# Side-chain swaps in a nanobody against a Phenylobacterium response regulator

The target was a two-component system response regulator from Phenylobacterium. The site spanned two helical segments and neighbouring loops, including the N-terminal stretch.

Target sequence: MVPLSRELVVLVIDDNVGMRSIMTAVLRALGFSEIRLADDAIEAQKIIPHVKPDLIITDLKMPILDGVTFVRNLRADESNPFSEVPIIVATGHTEEKHVKACIAAGVDQFLAKPITGRALAERITRALSPDRQFVRVGDYNGPHRPMGRNYPSADVE

Starting nanobody (VHH): QVQLQESGGGLVQAGGSLRLSCAASGSIDLIILMGWYRQAPGKEREFVAGILLGVITKYADSVKGRFTISRDNAKNTVYLQMNSLKPEDTAVYYCAVNVFNGEVVSRDDEGSYNYWGQGTQVTVSS

Predicted starting complex, target first:
């Protein structure tokens, strides 16, 4: 993704009102002014065409539809103009199985809770990198990941 | 305490190019935003360009297409490549940064930049 000169729209998906507040405050301190919120993945699916996000930050564990399934469904919907939007998963569930599932679903970056300004800034910078390339290969739909270097780093921070 | 050192200013003929650099040093935790402002004699200081997180840019309308801002995150250094220079680009150019402090940040809001350089003169002759 190339540098953008307009205000970016960030969609935050988390069923915890306190976490949505914290994420909003940190995003504003990182210079993001257009922040949209969704309480769950179902609401997120409905509002995405309307809010037109440039970046999605979603929780992993949510009621009804979890973050992995949400991402996989979005990535698989080739008719959706937002199917390739950079996605960060922010979660307290940092076990290797969750990270691998996120990677397989096409998540760009994985961010461990509790959220810090530094960790969020680093993940956003990588997710919005001009070097990011989206690919559809076999069952995989997501950012291109050369071996050993495109893993979401910083499982803690 | 953060210190900013501008370089690369000077005298250039109209149509020419200059590249400004600004290195940040000192007790730096996280630089969110780096930017350039300029002030011509008798005028208010004005926004030129800003870059958020090294990836998200904004330019004043008067410089779009001619100036390019970029950042080397490893060196905490911001650059301004100025092409197709015009006499009206003559000004003192100031480097400015936001070091993360939890307050709201905007790329073209002068109040968002909490540290400023001393400036470097750019003079464009016809």
């Amino acid at each position: 993704m190339v540098p953008l000169s307009r205000e970016l729209v960030v969609l935050v998906i988390d069923d915890n009102v306190g976490m949505r507040s914290i994420m909003t405050a940190v995003l504003r301190a990182l210079g993001f002014s257009e922040i949209r919120l969704a309480d769950d993945a179902i609401e997120a699916q409905k509002i995405i065409p309307h809010v037109k996000p440039d970046l999605i930050i979603t929780d992993l564990k949510m009621p009804i539809l979890d973050g992995v399934t949400f991402v996989r469904n979005l990535r698989a919907d080739e008719s959706n103009p937002f199917s390739e939007v950079p996605i960060i998963v922010a979660t307290g569930h940092t076990e290797e199985k969750h990270v691998k599932a996120c990677i397989a679903a096409g998540v760009d970056q994985f961010l461990a809770k509790p959220i810090t300004g530094r960790a969020l800034a680093e993940r956003i910078t990588r997710a919005l990198s001009p070097d990011r390339q989206f690919v559809r290969v076999g069952d995989y739909n997501g950012p291109h990941r050369p071996m050993g270097r495109n893993y979401p780093s910083a499982d803690v921070e | 305490q953060v210190q900013l050192q501008e370089s690369g200013g000077g005298l250039v003929q109209a149509g020419g190019s200059l590249r400004l650099s600004c290195a940040a040093s000192g007790s730096i935790d996280l630089i969110i935003l780096m930017g350039w402002y300029r002030q011509a004699p008798g005028k208010e200081r004005e926004f030129v360009a800003g870059i958020l997180l090294g990836v998200i840019t904004k330019y004043a309308d008067s410089v779009k297409g001619r100036f390019t801002i970029s950042r080397d995150n490893a060196k905490n250094t911001v650059y301004l490549q100025m092409n197709s220079l015009k006499p009206e680009d003559t000004a003192v150019y100031y480097c400015a940064v936001n070091v993360f402090n939890g307050e709201v940040v905007s790329r073209d809001d002068e109040g968002s930049y909490n540290y400023w350089g001393q400036g470097t003169q750019v003079t464009v002759s016809s």

All structures were predicted, and each effect came from comparing modelled interfaces, not from measurement. Each round altered the parent, meaning the best design so far. Numbering is sequential along each chain and follows no antibody scheme.

## CDR1, CDR2 and the surface around target Leu30

Round 1 swapped binder Leu30 to Tyr and Phe100 to His. The leucine, in CDR1, had rested against target Arg118, and the phenylalanine, in CDR3, against target Ala29, Leu30 and Gly117. The variant came out far behind in the prediction and could not be placed reliably on the target. Histidine may have been too polar for that patch, or tyrosine too bulky.

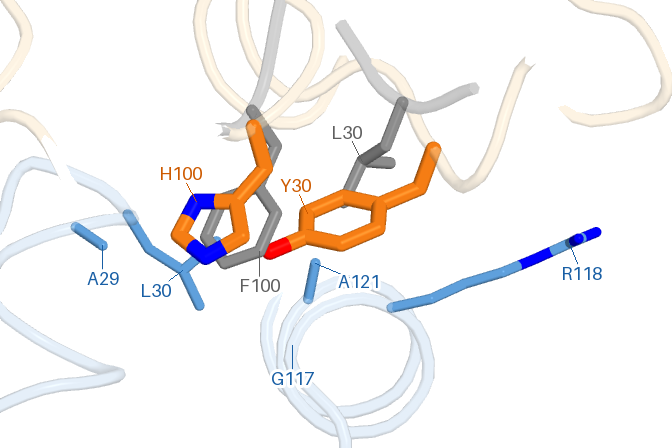
Binder Leu30 to Tyr and Phe100 to His near target Leu30 and Arg118, with old side chains gray, new ones orange and target residues blue. In every panel, a dashed line is a polar contact in that particular model; the description keeps to bonds found in a majority of the models.

Round 2 changed binder Ile32 to Tyr and Thr57 to His. Ile32 had touched target Leu30, while Thr57 had shared a backbone hydrogen bond with target Leu4. Predicted binding was much weaker, with no dependable orientation. Either ring could have crowded a place that had held a compact, branched side chain.

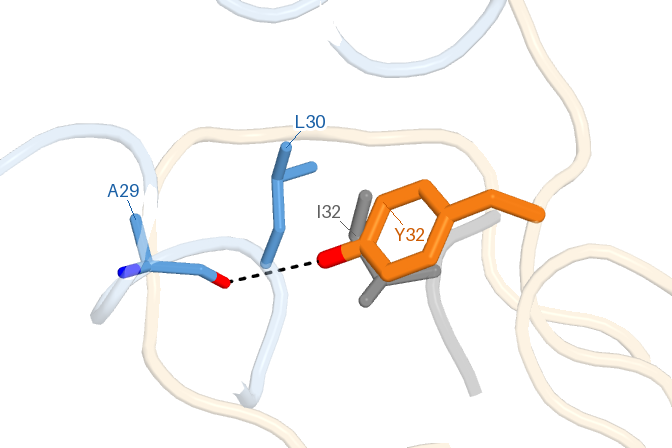
Binder Ile32 to Tyr beside target Ala29 and Leu30.

In round 3, binder Leu52 went to Asp and Thr57 to Leu. Leu52 had covered target Leu30 and Gly31, and Thr57 had paired with the target's Leu4 backbone. This design fell far behind in the prediction, and its placement was uncertain. Burying a carboxylate against nonpolar surface was a plausible cost, though the swaps were not separated.

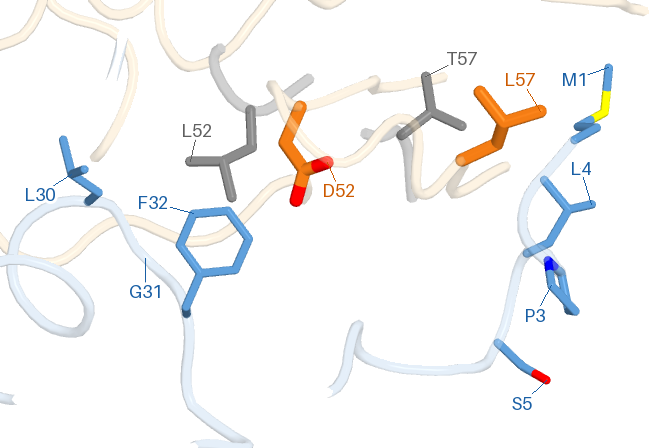
Binder Leu52 to Asp and Thr57 to Leu, with target Leu4, Leu30 and Gly31.

Round 4 paired binder Leu52 to Tyr with Leu53 to Ile. The first leucine had lain on target Leu30 and Gly31, the second on target Phe32 and Ile124. The pair was predicted to bind far more weakly, and no trustworthy complex emerged. Shape may have mattered, since tyrosine adds bulk and isoleucine branches closer to the backbone.

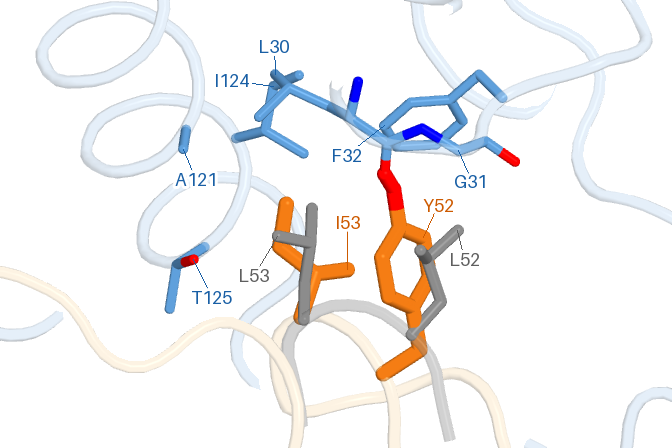
Binder Leu52 to Tyr and Leu53 to Ile, with target Leu30, Gly31, Phe32 and Ile124.

## CDR3 and the charged rim

Round 5 swapped binder Glu103 to Arg, at a position that had only grazed target Arg28 and Ala29. The variant came out ahead in the prediction and became the parent. Arginine made the same marginal contacts, so these did not explain the gain. Removing a negative charge near target Arg28 may have been less important than some effect on the loop itself.

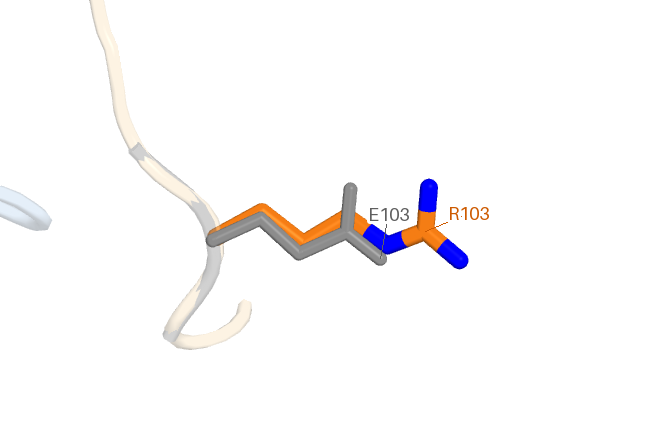
Binder Glu103 to Arg, with no target residue near enough to be drawn.

Round 6 changed binder Asp29 to Thr and Val105 to Gln. Asp29 had held target Arg118 through a salt bridge and a backbone hydrogen bond. Val105 had bonded to the backbone of target Arg28 and touched Ala29 and Gly31. Modelled binding weakened greatly, leaving no reliable arrangement to inspect. Threonine cannot form the salt bridge, and glutamine is longer and more polar than valine, so either could have been responsible.

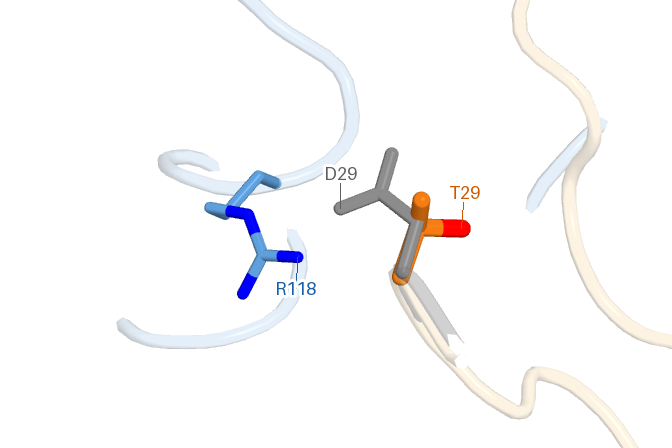
Binder Asp29 to Thr near target Arg118, with the variant overlaid on the parent's pose.

Round 7 combined binder Leu52 to Lys with Arg107 to Met. Leu52 had sat by target Leu30 and Gly31, and Arg107 had formed a salt bridge with target Glu7. The prediction put this variant far behind. Lys52 hydrogen-bonded to the backbone of target Gly31 and lay against Gly31 and Phe32, but Met107 found no lasting partner, and binder Val105 lost its packing on target Ala29 and Gly31. The new hydrogen bond apparently did not offset a charge near nonpolar surface or the loosening of CDR3.

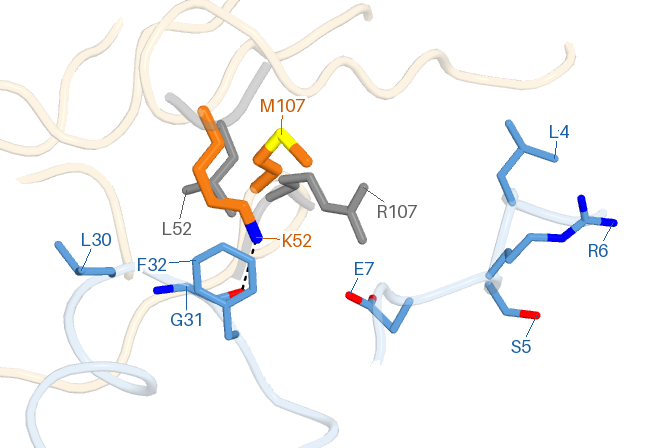
Binder Leu52 to Lys and Arg107 to Met, with target Glu7, Gly31 and Phe32.

In round 8, binder Gly102, which had just brushed target Ala29, went to Ala. Binding was predicted to be much weaker, and the nanobody had no well-defined position. Such light contact hardly accounted for this. The loop may have needed a backbone conformation that glycine adopts most easily.

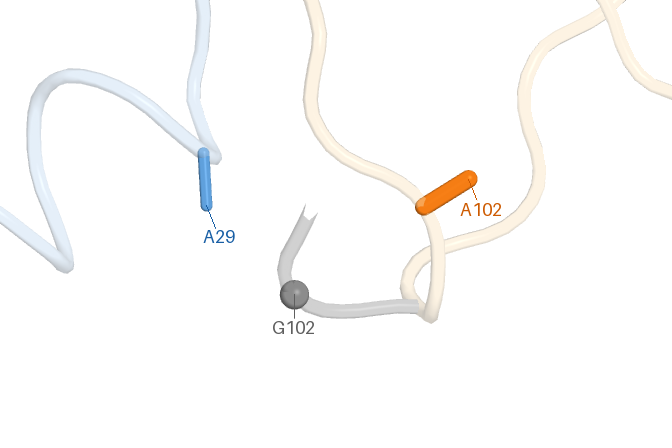
Binder Gly102 to Ala near target Ala29, overlaid on the parent's pose.

Round 9 swapped binder Tyr59 to Lys and Val105 to Asp. Tyr59 had scarcely reached target Ser5, whereas Val105 had lain on target Ala29 and Gly31, its backbone bonded to Arg28. The design came out far behind in the prediction, without a credible docking. Losing valine's nonpolar contact was one possible cause, although the lysine could also have contributed.

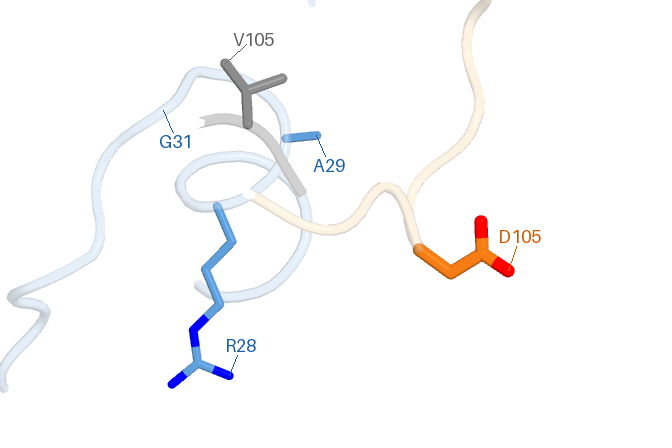
Binder Val105 to Asp near target Arg28, Ala29 and Gly31, overlaid on the parent's pose.

Round 10 changed binder Gly102 to Asp, again at the fringe of target Ala29. The variant was predicted to bind more weakly, though the drop was smaller than with alanine. Asp102 still only skimmed Ala29. Both results fitted a preference for glycine, but the contacts did not show why aspartate cost less.

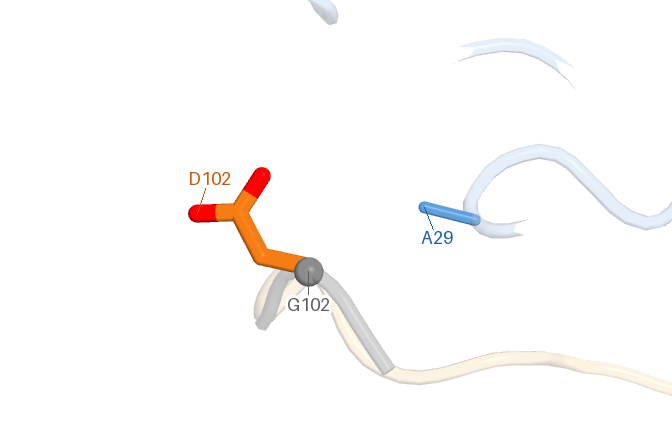
Binder Gly102 to Asp beside target Ala29.

## The nonpolar centre and its flanks

Round 11 swapped binder Ile32 to Val and Arg107 to Thr. Ile32 had touched target Leu30, and Arg107 had paired with target Glu7. The design came out ahead in the prediction, and both swaps joined Arg103 in the parent. Val32 kept the contact, while Thr107 made no consistent one. Binder Leu30 also left target Arg118, and binder Val55 and Thr57 lost their backbone bonds to target Leu4. These losses left the gain unexplained, although the smaller valine may have fitted more easily.

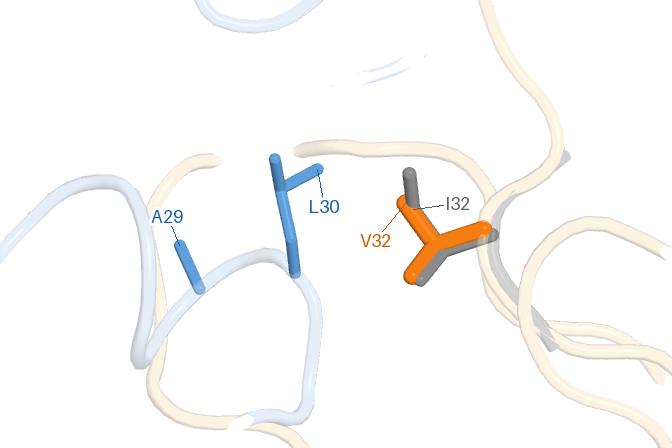
Binder Ile32 to Val beside target Ala29 and Leu30.

In round 12, binder Ile56 went to Lys and Phe100 to Tyr. Ile56 had nestled against target Leu8 and Phe32, and Phe100 against target Ala29, Leu30 and Gly117. Predicted binding fell sharply, and the complex could not be modelled with confidence. Both swaps brought polar groups to nonpolar contacts, where shedding water was probably costly.

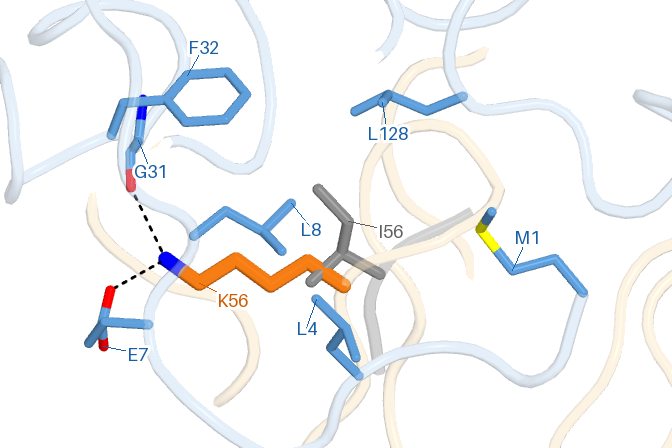
Binder Ile56 to Lys among target Leu4, Leu8, Phe32 and Leu128.

Round 13 changed binder Phe100 to Asp and Val104 to Leu. Phe100 had occupied the same patch, and Val104 had leaned on target Arg28. The variant trailed far behind in the prediction, with no settled binding mode. Like histidine and tyrosine, aspartate made position 100 more polar, which suggested a need for a nonpolar side chain, although each came with a second swap.

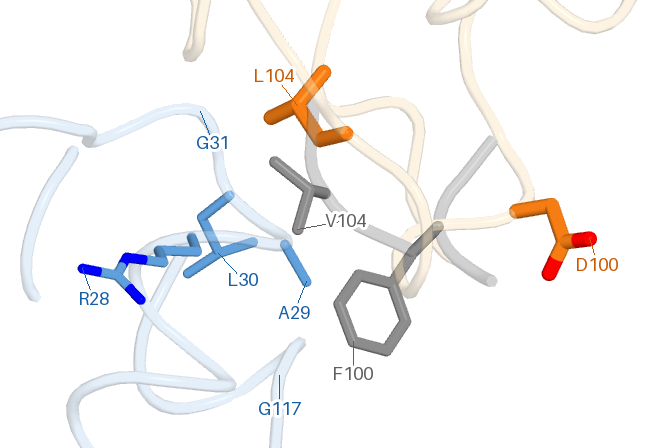
Binder Phe100 to Asp and Val104 to Leu near target Arg28, Leu30 and Gly117, overlaid on the parent's pose.

## CDR2 and the pocket at target Phe32 and Ile124

Round 14 swapped binder Leu53 to Phe and Thr107 to Arg. Leu53 had contacted target Phe32, Ala121 and Ile124, while Thr107 had lacked a regular partner. The variant was predicted to bind more tightly and became the parent. Phe53 kept leucine's contacts and added target Leu30 and Thr125, and Arg107 regained the salt bridge with target Glu7.

The nanobody also shifted. Its Leu30 met target Glu122, and its Val55 touched target Met1 and recovered the backbone bond to Leu4. Meanwhile binder Val32 left target Leu30, binder Phe100 left target Ala29, and binder Val105 lost its backbone bond to target Arg28. The ring probably filled the pocket more fully, but its share of the gain could not be separated from the arginine's.

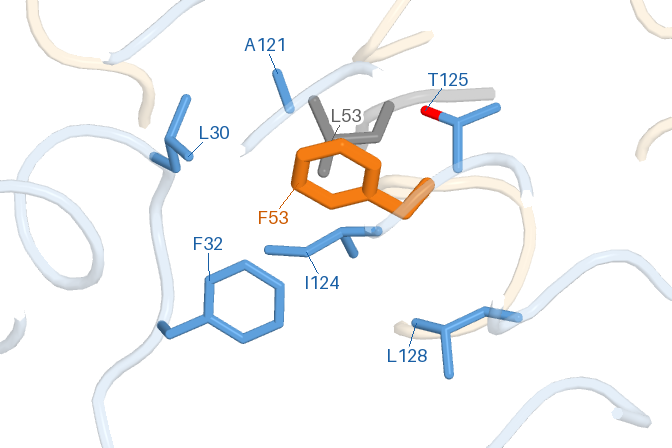
Binder Leu53 to Phe among target Leu30, Phe32, Ala121, Ile124 and Thr125.

Round 15 changed only binder Phe53 to Tyr. The phenylalanine had touched target Leu30, Phe32, Ala121, Ile124 and Thr125. This design came out behind in the prediction. Tyr53 hydrogen-bonded to the backbone of target Leu30 but no longer packed against that residue or Thr125, and binder Val105 also lost contact with target Leu30. The bond apparently did not repay the cost of accommodating a hydroxyl in a largely nonpolar pocket.

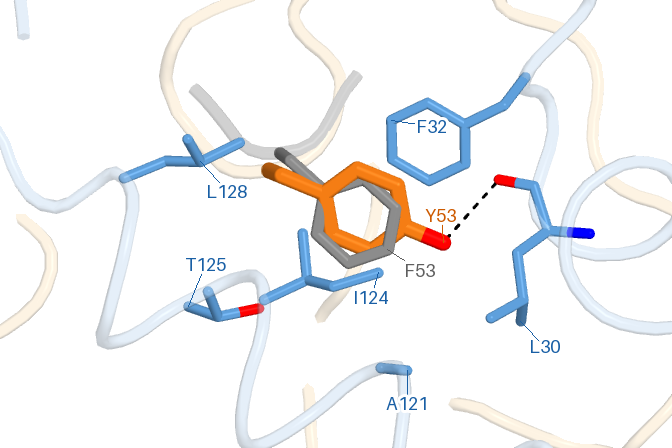
Binder Phe53 to Tyr among target Leu30, Phe32, Ile124 and Thr125.

Round 16 combined binder Phe53 to Tyr, in the same pocket, with Val105 to Asn. Val105 had rested on target Leu30 and shared a backbone bond with target Ala29. Predicted binding was weaker than the parent's. Tyr53 kept target Thr125 this time, but again traded packing on target Leu30 for a hydrogen bond. Asn105 merely grazed target Gly31, while binder Val104 exchanged its packing on target Ala29 for backbone bonds to Ala29 and Gly31. Both tyrosine variants thus pointed to lost packing on target Leu30 as a likely cost.

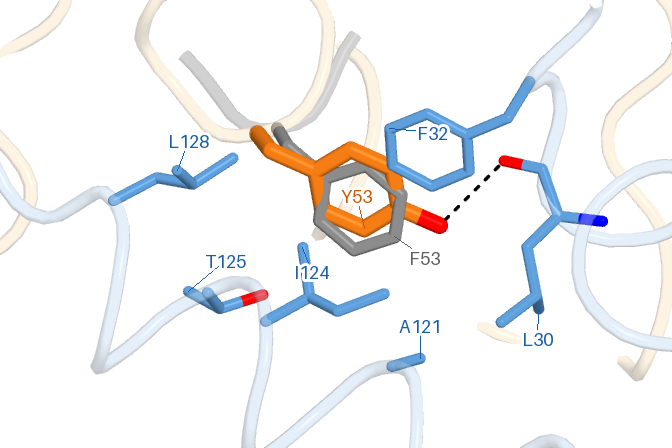
Binder Phe53 to Tyr in the double swap, with target Leu30, Phe32, Ala121 and Thr125.

## The whole interface

The best design came from round 14 and was far ahead of the start in the prediction. It carried Ile32 to Val, Leu53 to Phe and Glu103 to Arg, with position 107 back at its original arginine.

Final nanobody: QVQLQESGGGLVQAGGSLRLSCAASGSIDLIVLMGWYRQAPGKEREFVAGILFGVITKYADSVKGRFTISRDNAKNTVYLQMNSLKPEDTAVYYCAVNVFNGRVVSRDDEGSYNYWGQGTQVTVSS

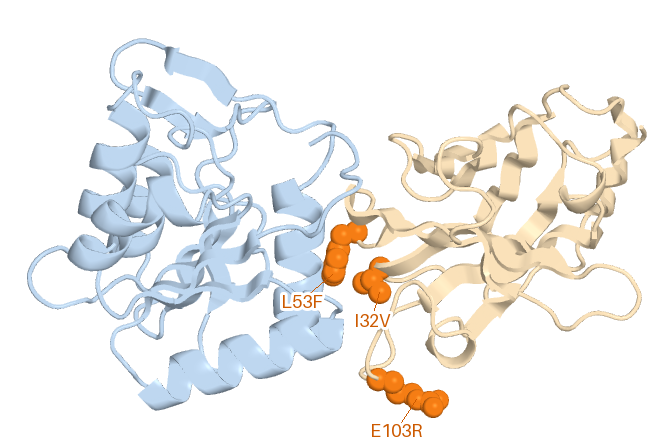
The final complex, with the target pale blue, the binder pale orange and side chains that differ from the start as orange spheres.

The predictions favored a nonpolar centre. Binder Phe53 filled the pocket lined by target Leu30, Phe32, Ala121, Ile124 and Thr125, and binder Phe100 covered target Leu30, Gly117, Arg118 and Ala121. Aliphatic side chains surrounded them, with binder Leu52 on target Gly31, Ile56 on target Leu8 and Phe32, and Val105 on target Leu30.

At the edges, the favored design paired the backbones of binder Val55 and Thr57 with target Leu4, and that of Val105 with target Ala29. It set acidic Asp29 against target Arg118 and basic Arg107 against target Glu7, although one design advanced without the latter bridge. Single swaps supported glycine at binder position 102 and arginine over glutamate at 103, while a small aliphatic residue appeared to suit 32.

The predictions disfavored a hydroxyl on the ring at binder position 53 and either replacement of Gly102. With less certainty, because the swaps came in pairs, they also argued against polar or charged residues at 52, 56, 100 and 105, and bulky rings at 30 and 32. Around target Leu30, they favored keeping nonpolar packing over exchanging it for new hydrogen bonds.